# Antibody variants against SWC7

The target is SWR1-complex protein 7 (SWC7) from Kluyveromyces lactis.

Target sequence: MSTQNDSIALLLLQITLYHQQELAHADSSLSLDELLVEPIVDNTVVEKFTSHSMVQIYAPELAPLNIRSIKGLISDLFTNTNIQEPKNLITLANHYYSERLNYLQEEKIPELIQQMKDEYRKLAE

Starting Fv, numbered sequentially along each chain: VH: EVQLVESGGGLVQPGGSLRLSCAASGFTFSSYNMNWVRQAPGKGLEWVSYINTDSDWIYYADSVKGRFTISRDNAKNSLSLQMNSLRDEDTAVYYCARDSTKVTGWLQETYGMDVWGQGTTVTVSS VL: DIQMTQSPSSVSASVGDRVTITCRASQGIRSWLAWYQQKPGKAPKFLIYKASSLQSGVPSRFSGSGSGTDFTLTISSLQPEDFATYYCQQSHVYPYTFGGGTKVEIK

A model of the two together, with the target as the first chain:
Amino acid sequence: MSTQNDSIALLLLQITLYHQQELAHADSSLSLDELLVEPIVDNTVVEKFTSHSMVQIYAPELAPLNIRSIKGLISDLFTNTNIQEPKNLITLANHYYSERLNYLQEEKIPELIQQMKDEYRKLAE
Amino acid sequence: EVQLVESGGGLVQPGGSLRLSCAASGFTFSSYNMNWVRQAPGKGLEWVSYINTDSDWIYYADSVKGRFTISRDNAKNSLSLQMNSLRDEDTAVYYCARDSTKVTGWLQETYGMDVWGQGTTVTVSS
Amino acid sequence: DIQMTQSPSSVSASVGDRVTITCRASQGIRSWLAWYQQKPGKAPKFLIYKASSLQSGVPSRFSGSGSGTDFTLTISSLQPEDFATYYCQQSHVYPYTFGGGTKVEIK
Repeated sequence: MSTQNDSIALLLLQITLYHQQELAHADSSLSLDELLVEPIVDNTVVEKFTSHSMVQIYAPELAPLNIRSIKGLISDLFTNTNIQEPKNLITLANHYYSERLNYLQEEKIPELIQQMKDEYRKLAE
Repeated sequence: EVQLVESGGGLVQPGGSLRLSCAASGFTFSSYNMNWVRQAPGKGLEWVSYINTDSDWIYYADSVKGRFTISRDNAKNSLSLQMNSLRDEDTAVYYCARDSTKVTGWLQETYGMDVWGQGTTVTVSS
Repeated sequence: DIQMTQSPSSVSASVGDRVTITCRASQGIRSWLAWYQQKPGKAPKFLIYKASSLQSGVPSRFSGSGSGTDFTLTISSLQPEDFATYYCQQSHVYPYTFGGGTKVEIK
């Protein structure tokens, strides 16, 4: 899976998570535990996601999406993400964070270090 | 060296307006949710208003809703409270206070207000 | 709104005494309770968060306990600098609400 797709998925999950926390803080009849399983998605979530610089730069095809499409993306994350834990916004976010962290630690950082070593060696020549 | 410094208090007649300011220093202001809390003479603490880092979640106590407006300017490290239609019962020391918010996993947990300014006094009197 | 009821409203105590202050929420707030100390003419000072965790720099003679609706602040051996007013505050839901305060006075 593309590391940019993991980062975009994580962004959507984080924006959605924060929104649920604020909803639960604002209304004592809402249970955060229930919202983590069945999140409320409204135009605030959509606006924050589609206007975010990561979306504008790395996934511009998502920028014009409407609320129905964004709800669909969230539903797809619940349906298609293969994890052993019970699925909620936190366990899904942990999954995409771990995938991104593993990529950075095992592939990208070593690649950048080697690229810097190669460039330094060229300057010393 | 983390500091919050309020200003803009004063004497005002009922129905008047004041704008309070809070200058933040010694920390990354844009990373913290902020509050106004007030204390009437000889009375307890009363929460007034809250604003999150992006100004997209704003809440007011019922006693001030519709009359007070909280705002922040993250580029200037400043928090503001515009107070309109002031009443005698708005007389108080007004404190600017920083949320103690910690991320536990993916959740932002608010533990209380860990940094307070010295307060600025608003007196509403005929 | 969640009402926070503190008791007692005041207590007279001597240096070295054990002081116990209670705070009751009108509905469950789990452990989302903070304690503050305020001296005359000064801003409140953050003492305890999440019901029982001491803020950095707070002396170990302060302790907090409780969850749900019933909470306690205890000063195990009162010191001269501890004469102040103490407030509890819930951070579970907006609006954040404070208890009425407990004034700890010299006997």

All structures and binding outcomes here are computed predictions, with no measurements behind them.

## Heavy W106F

Problem: Is heavy W106F predicted to improve on the starting design?

Solution: No, it is a large step backward. In CDR-H3, heavy W106 nestles among the target's helical L10, L17, I90, A93, N94 and Y97 and hydrogen-bonds to N94. Phenylalanine is smaller and lacks the ring NH, so it probably cannot do either job fully, though the variant has no reliable modelled placement to confirm this.

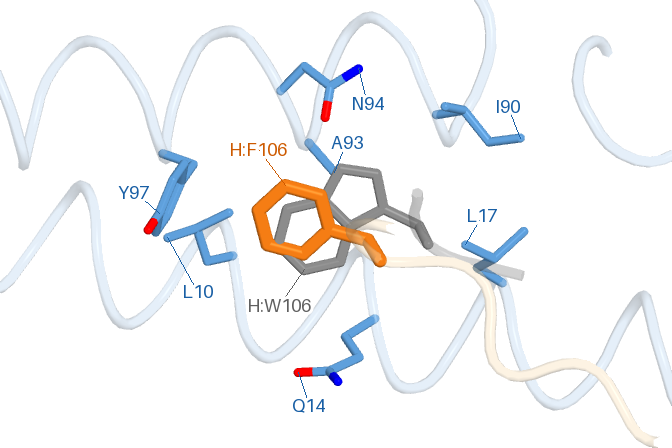
Heavy W106F, with the old side chain gray, the new one orange, and target residues including L10, N94 and Y97 blue. Only one of the repeated predictions is pictured each time, with dashes for its possible hydrogen bonds; some don't hold up in repeat predictions, and the text doesn't count them.

## Light V93H

Problem: Assess whether light V93H damages predicted binding.

Solution: It does not; predicted binding is stable. Light V93, in CDR-L3, rests against target S28. Histidine keeps that contact and hydrogen-bonds to the backbone of target A24 and H25, while heavy D54 loses its salt bridge to target K48. Gain and loss may cancel, and the start remains the working design.

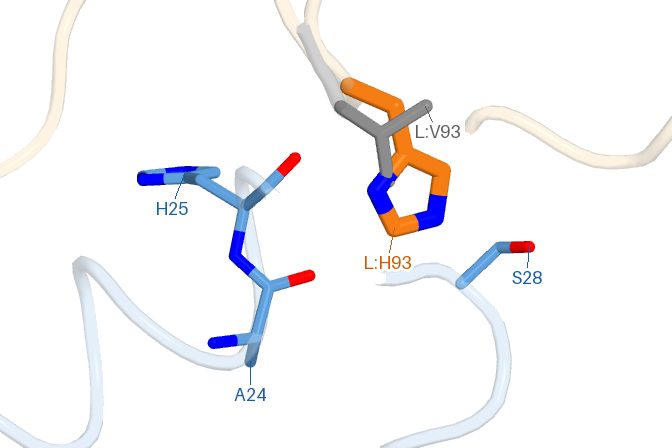
Light V93H beside target A24, H25 and S28.

## Heavy D56Y

Problem: Is the heavy D56Y variant predicted to bind more strongly?

Solution: No, it is predicted to bind far more weakly. Heavy D56, in CDR-H2, forms a salt bridge with target K48. Tyrosine removes the negative charge and adds bulk, and either could be responsible, since the variant's own contacts are too uncertain to read.

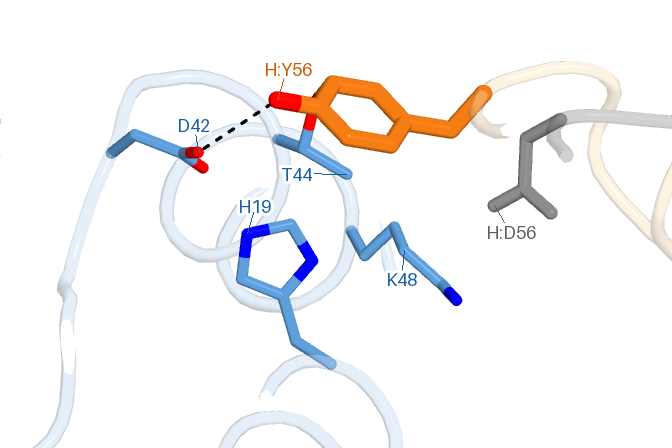
Heavy D56Y with target H19, D42, T44 and K48.

## Light V93R

Problem: Describe the change in predicted affinity resulting from light V93R.

Solution: Predicted affinity rises, and the edit enters the working design. Arginine keeps valine's contact with target S28 and adds a hydrogen bond to the backbone of target A24. Its long, flexible donor side chain plausibly suits this helix end. Histidine also bonds there without benefit, so keeping the heavy D54 salt bridge may be part of the difference.

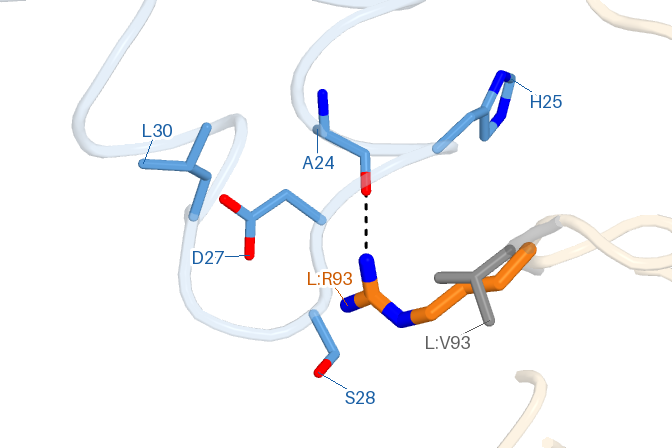
Light V93R near target A24, H25, D27 and S28.

## Heavy W106N

Problem: Would leaving heavy W106N off the panel mean missing a better predicted binder?

Solution: No, predicted binding declines sharply. In the working design, heavy W106 lies against target L10, Q14, A93 and Y97 and bonds to target N94. Asparagine can donate a hydrogen bond, yet yields no dependable complex. Together with phenylalanine, this suggests that neither a polar group nor a smaller ring replaces the whole indole.

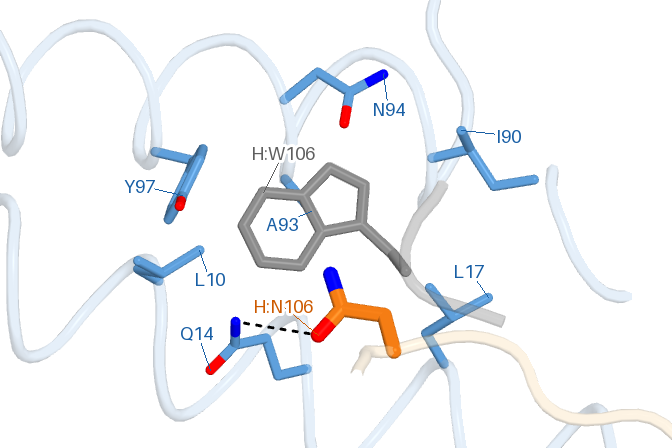
Heavy W106N among target L10, Q14, A93, N94 and Y97.

## Heavy T110W

Problem: Does the heavy T110W variant gain or lose predicted affinity?

Solution: It gains a great deal of predicted affinity and becomes the working design. Heavy T110, in CDR-H3, has no lasting target contact, whereas tryptophan reaches target H25. Light Y96 also gains a hydrogen bond to that histidine. Heavy W106 takes over contact with target L17 from heavy L107 and adds a backbone hydrogen bond to target Q21. The large ring probably fills empty space and settles the neighbouring loops.

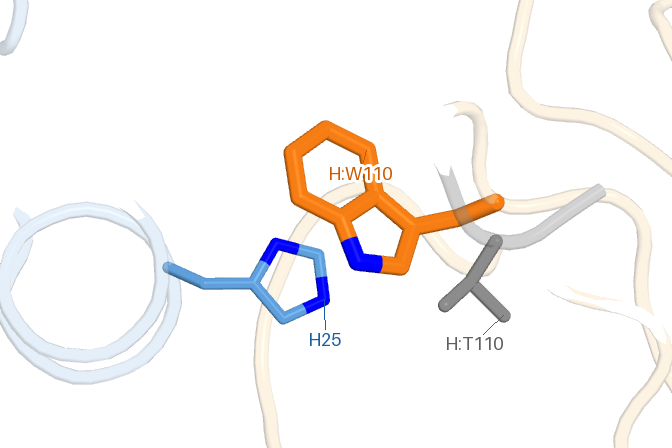
Heavy T110W with target H25.

## Heavy W57H

Problem: Is heavy W57H predicted to improve on the working design?

Solution: No, the two are roughly equal, so tryptophan stays. Heavy W57, in CDR-H2, covers target H19, E22 and L23. Histidine touches E22 and hydrogen-bonds to H19, and heavy Y50 gains a bond to target E22. However, heavy L107 leaves target Q21 and light Y96 leaves target H25, which may offset the gains.

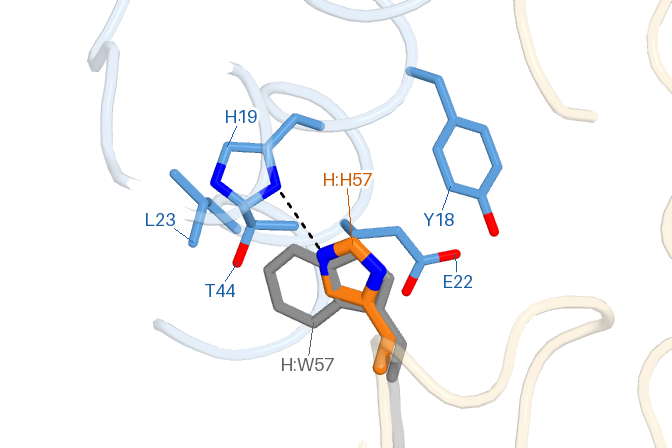
Heavy W57H alongside target H19, E22 and L23.

## Light S91H

Problem: Assess whether light S91H damages predicted binding.

Solution: It does; predicted binding suffers. Light S91, in CDR-L3, makes a backbone hydrogen bond to target H25, while histidine only grazes that residue. The larger side chain may shift the loop out of bonding position, so serine is kept.

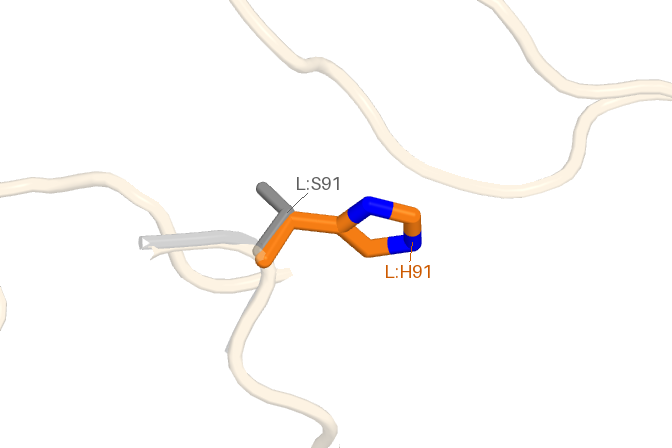
Close-up of light S91H, with no target residue near enough to draw.

## Heavy W57F

Problem: Is the heavy W57F variant predicted to bind more strongly?

Solution: No, predicted binding is comparable, and the edit is set aside. Phenylalanine preserves tryptophan's contacts with target H19, E22 and L23 and adds Y18. Heavy Y50 gains a hydrogen bond to target E22, but light Y96 loses hold of target H25. A smaller ring seems sufficient here, without any net advantage.

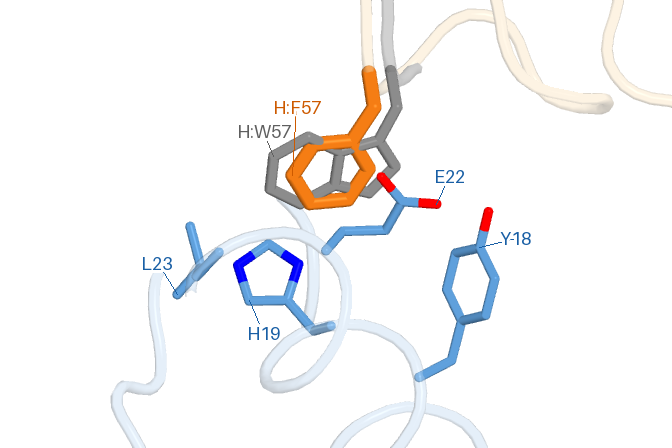
Heavy W57F with target Y18, H19, E22 and L23.

## Heavy W57Y

Problem: Describe how predicted affinity responds to heavy W57Y.

Solution: Predicted affinity rises, and the edit is carried forward. Tyrosine gives up target L23 but meets target Y18, H19, E22 and T44, hydrogen-bonding to H19. Heavy Y59 gains a bond to target E22 as heavy N52 loses one to target Y18. Tyrosine may benefit from combining phenylalanine's broad packing with histidine's hydrogen bonding, since neither of those variants improves on tryptophan.

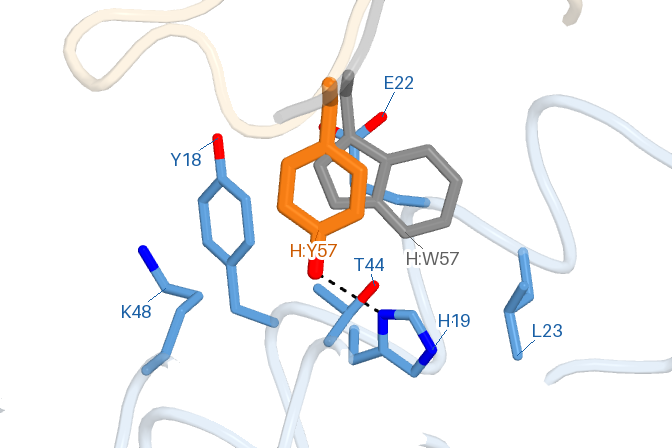
Heavy W57Y near target Y18, H19, E22 and T44.

## Heavy L107N

Problem: Would omitting heavy L107N mean overlooking a better predicted binder?

Solution: No, predicted binding drops steeply. Heavy L107, in CDR-H3, sits against target Q21 and I90, but asparagine scarcely reaches either. Although heavy Q108 gains packing against target Q21, light Y96 loses its bond to target H25. A polar amide probably makes a poor neighbour for the target's hydrophobic I90.

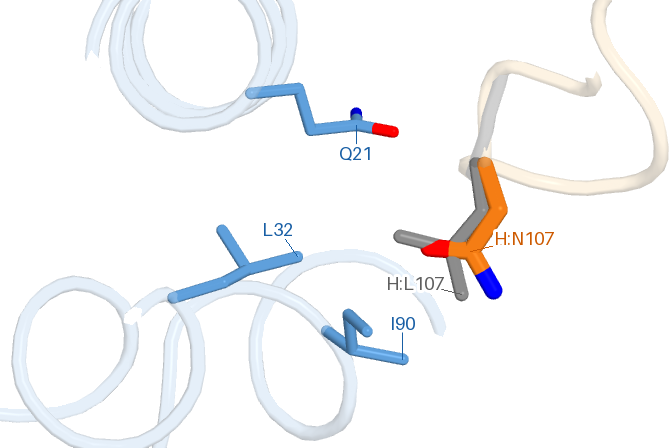
Heavy L107N with target Q21, L32 and I90.

## Heavy L107T

Problem: Does heavy L107T gain or lose predicted affinity?

Solution: It loses predicted affinity, so leucine remains. Threonine holds on to target Q21 but not I90, and the bonds from light R93 to target A24 and light Y96 to target H25 disappear. Retaining some of leucine's packing may explain why the loss is milder than with asparagine.

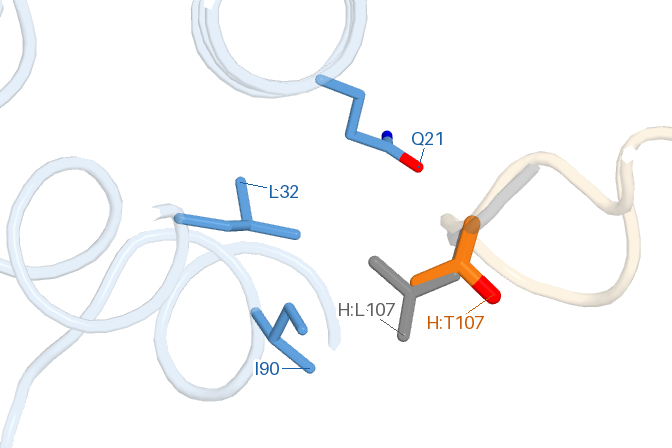
Heavy L107T beside target Q21, L32 and I90.

## Heavy Y59L

Problem: Is heavy Y59L a predicted improvement on the working design?

Solution: No, it is a major step backward. Leucine keeps this CDR-H2 position's contact with target A26 but cannot make tyrosine's hydrogen bond to target E22. Heavy N52 bonds to that glutamate instead, while the like charge of heavy D56 comes close to it. Heavy Y57 also loses its bond to target H19 and its contact with target Y18. The cost probably reflects disruption across the loop.

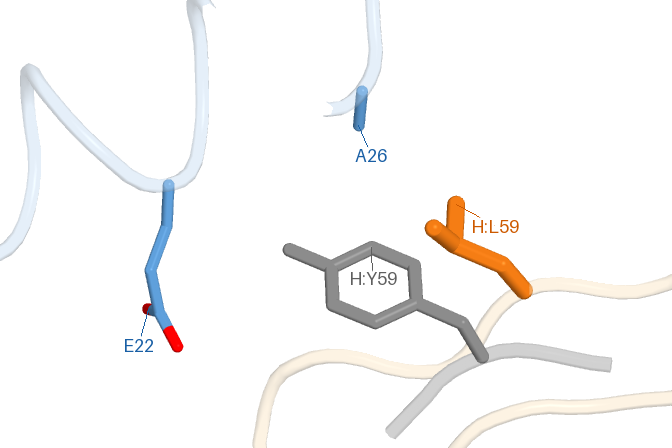
Heavy Y59L with target E22 and A26.

## Light Y94L

Problem: Assess whether light Y94L damages predicted binding.

Solution: It does, slightly, and tyrosine is retained. In CDR-L3, leucine preserves the packing against target H25 and A26 and the backbone-to-backbone bond with H25, but loses the hydrogen bond to target E22. Among other shifts, heavy Y50 replaces heavy Y59 in bonding to that glutamate, and heavy D54 loses its salt bridge. The surviving contacts may cushion the loss.

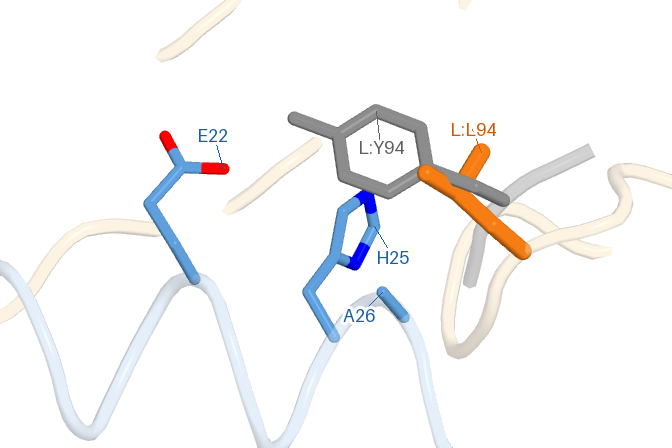
Light Y94L near target E22, H25 and A26.

## The resulting design

The best design combines light V93R, heavy T110W and heavy W57Y. It is predicted to bind far better than the start, with a confidently modelled interface.

Final sequence: VH: EVQLVESGGGLVQPGGSLRLSCAASGFTFSSYNMNWVRQAPGKGLEWVSYINTDSDYIYYADSVKGRFTISRDNAKNSLSLQMNSLRDEDTAVYYCARDSTKVTGWLQEWYGMDVWGQGTTVTVSS VL: DIQMTQSPSSVSASVGDRVTITCRASQGIRSWLAWYQQKPGKAPKFLIYKASSLQSGVPSRFSGSGSGTDFTLTISSLQPEDFATYYCQQSHRYPYTFGGGTKVEIK

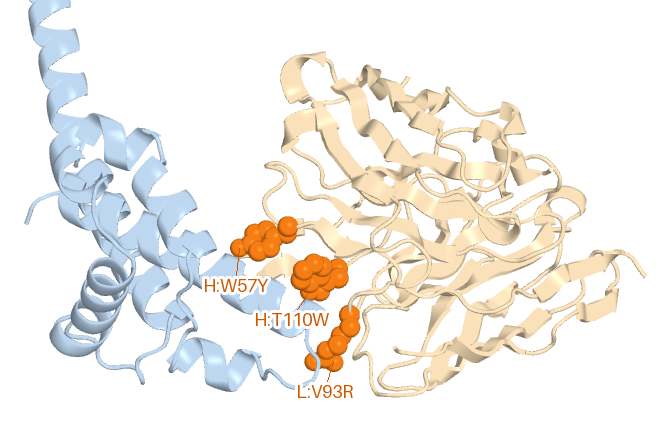
The whole final complex, with the target pale blue, the binder pale orange and the side chains that differ from the start as orange spheres.

## What SWC7 wants from a binder

The predictions favor large hydrophobic side chains in CDR-H3: heavy W106 against target L10, A93, N94 and Y97, heavy L107 against target Q21 and I90, and heavy W110 against target H25. In CDR-H2, they favor tyrosines at heavy 57 and 59, bonding to target H19 and E22, and an acidic heavy D56 joining heavy D54 opposite target K48. On the light chain, they favor a small S91, an R93 that reaches the backbone of target A24 and, more mildly, a Y94 that bonds to target E22.

They disfavor shrinking heavy W106, making heavy L107 polar, trading heavy D56 for a neutral ring, enlarging light S91, and replacing the tyrosines that bond to target E22 with leucine.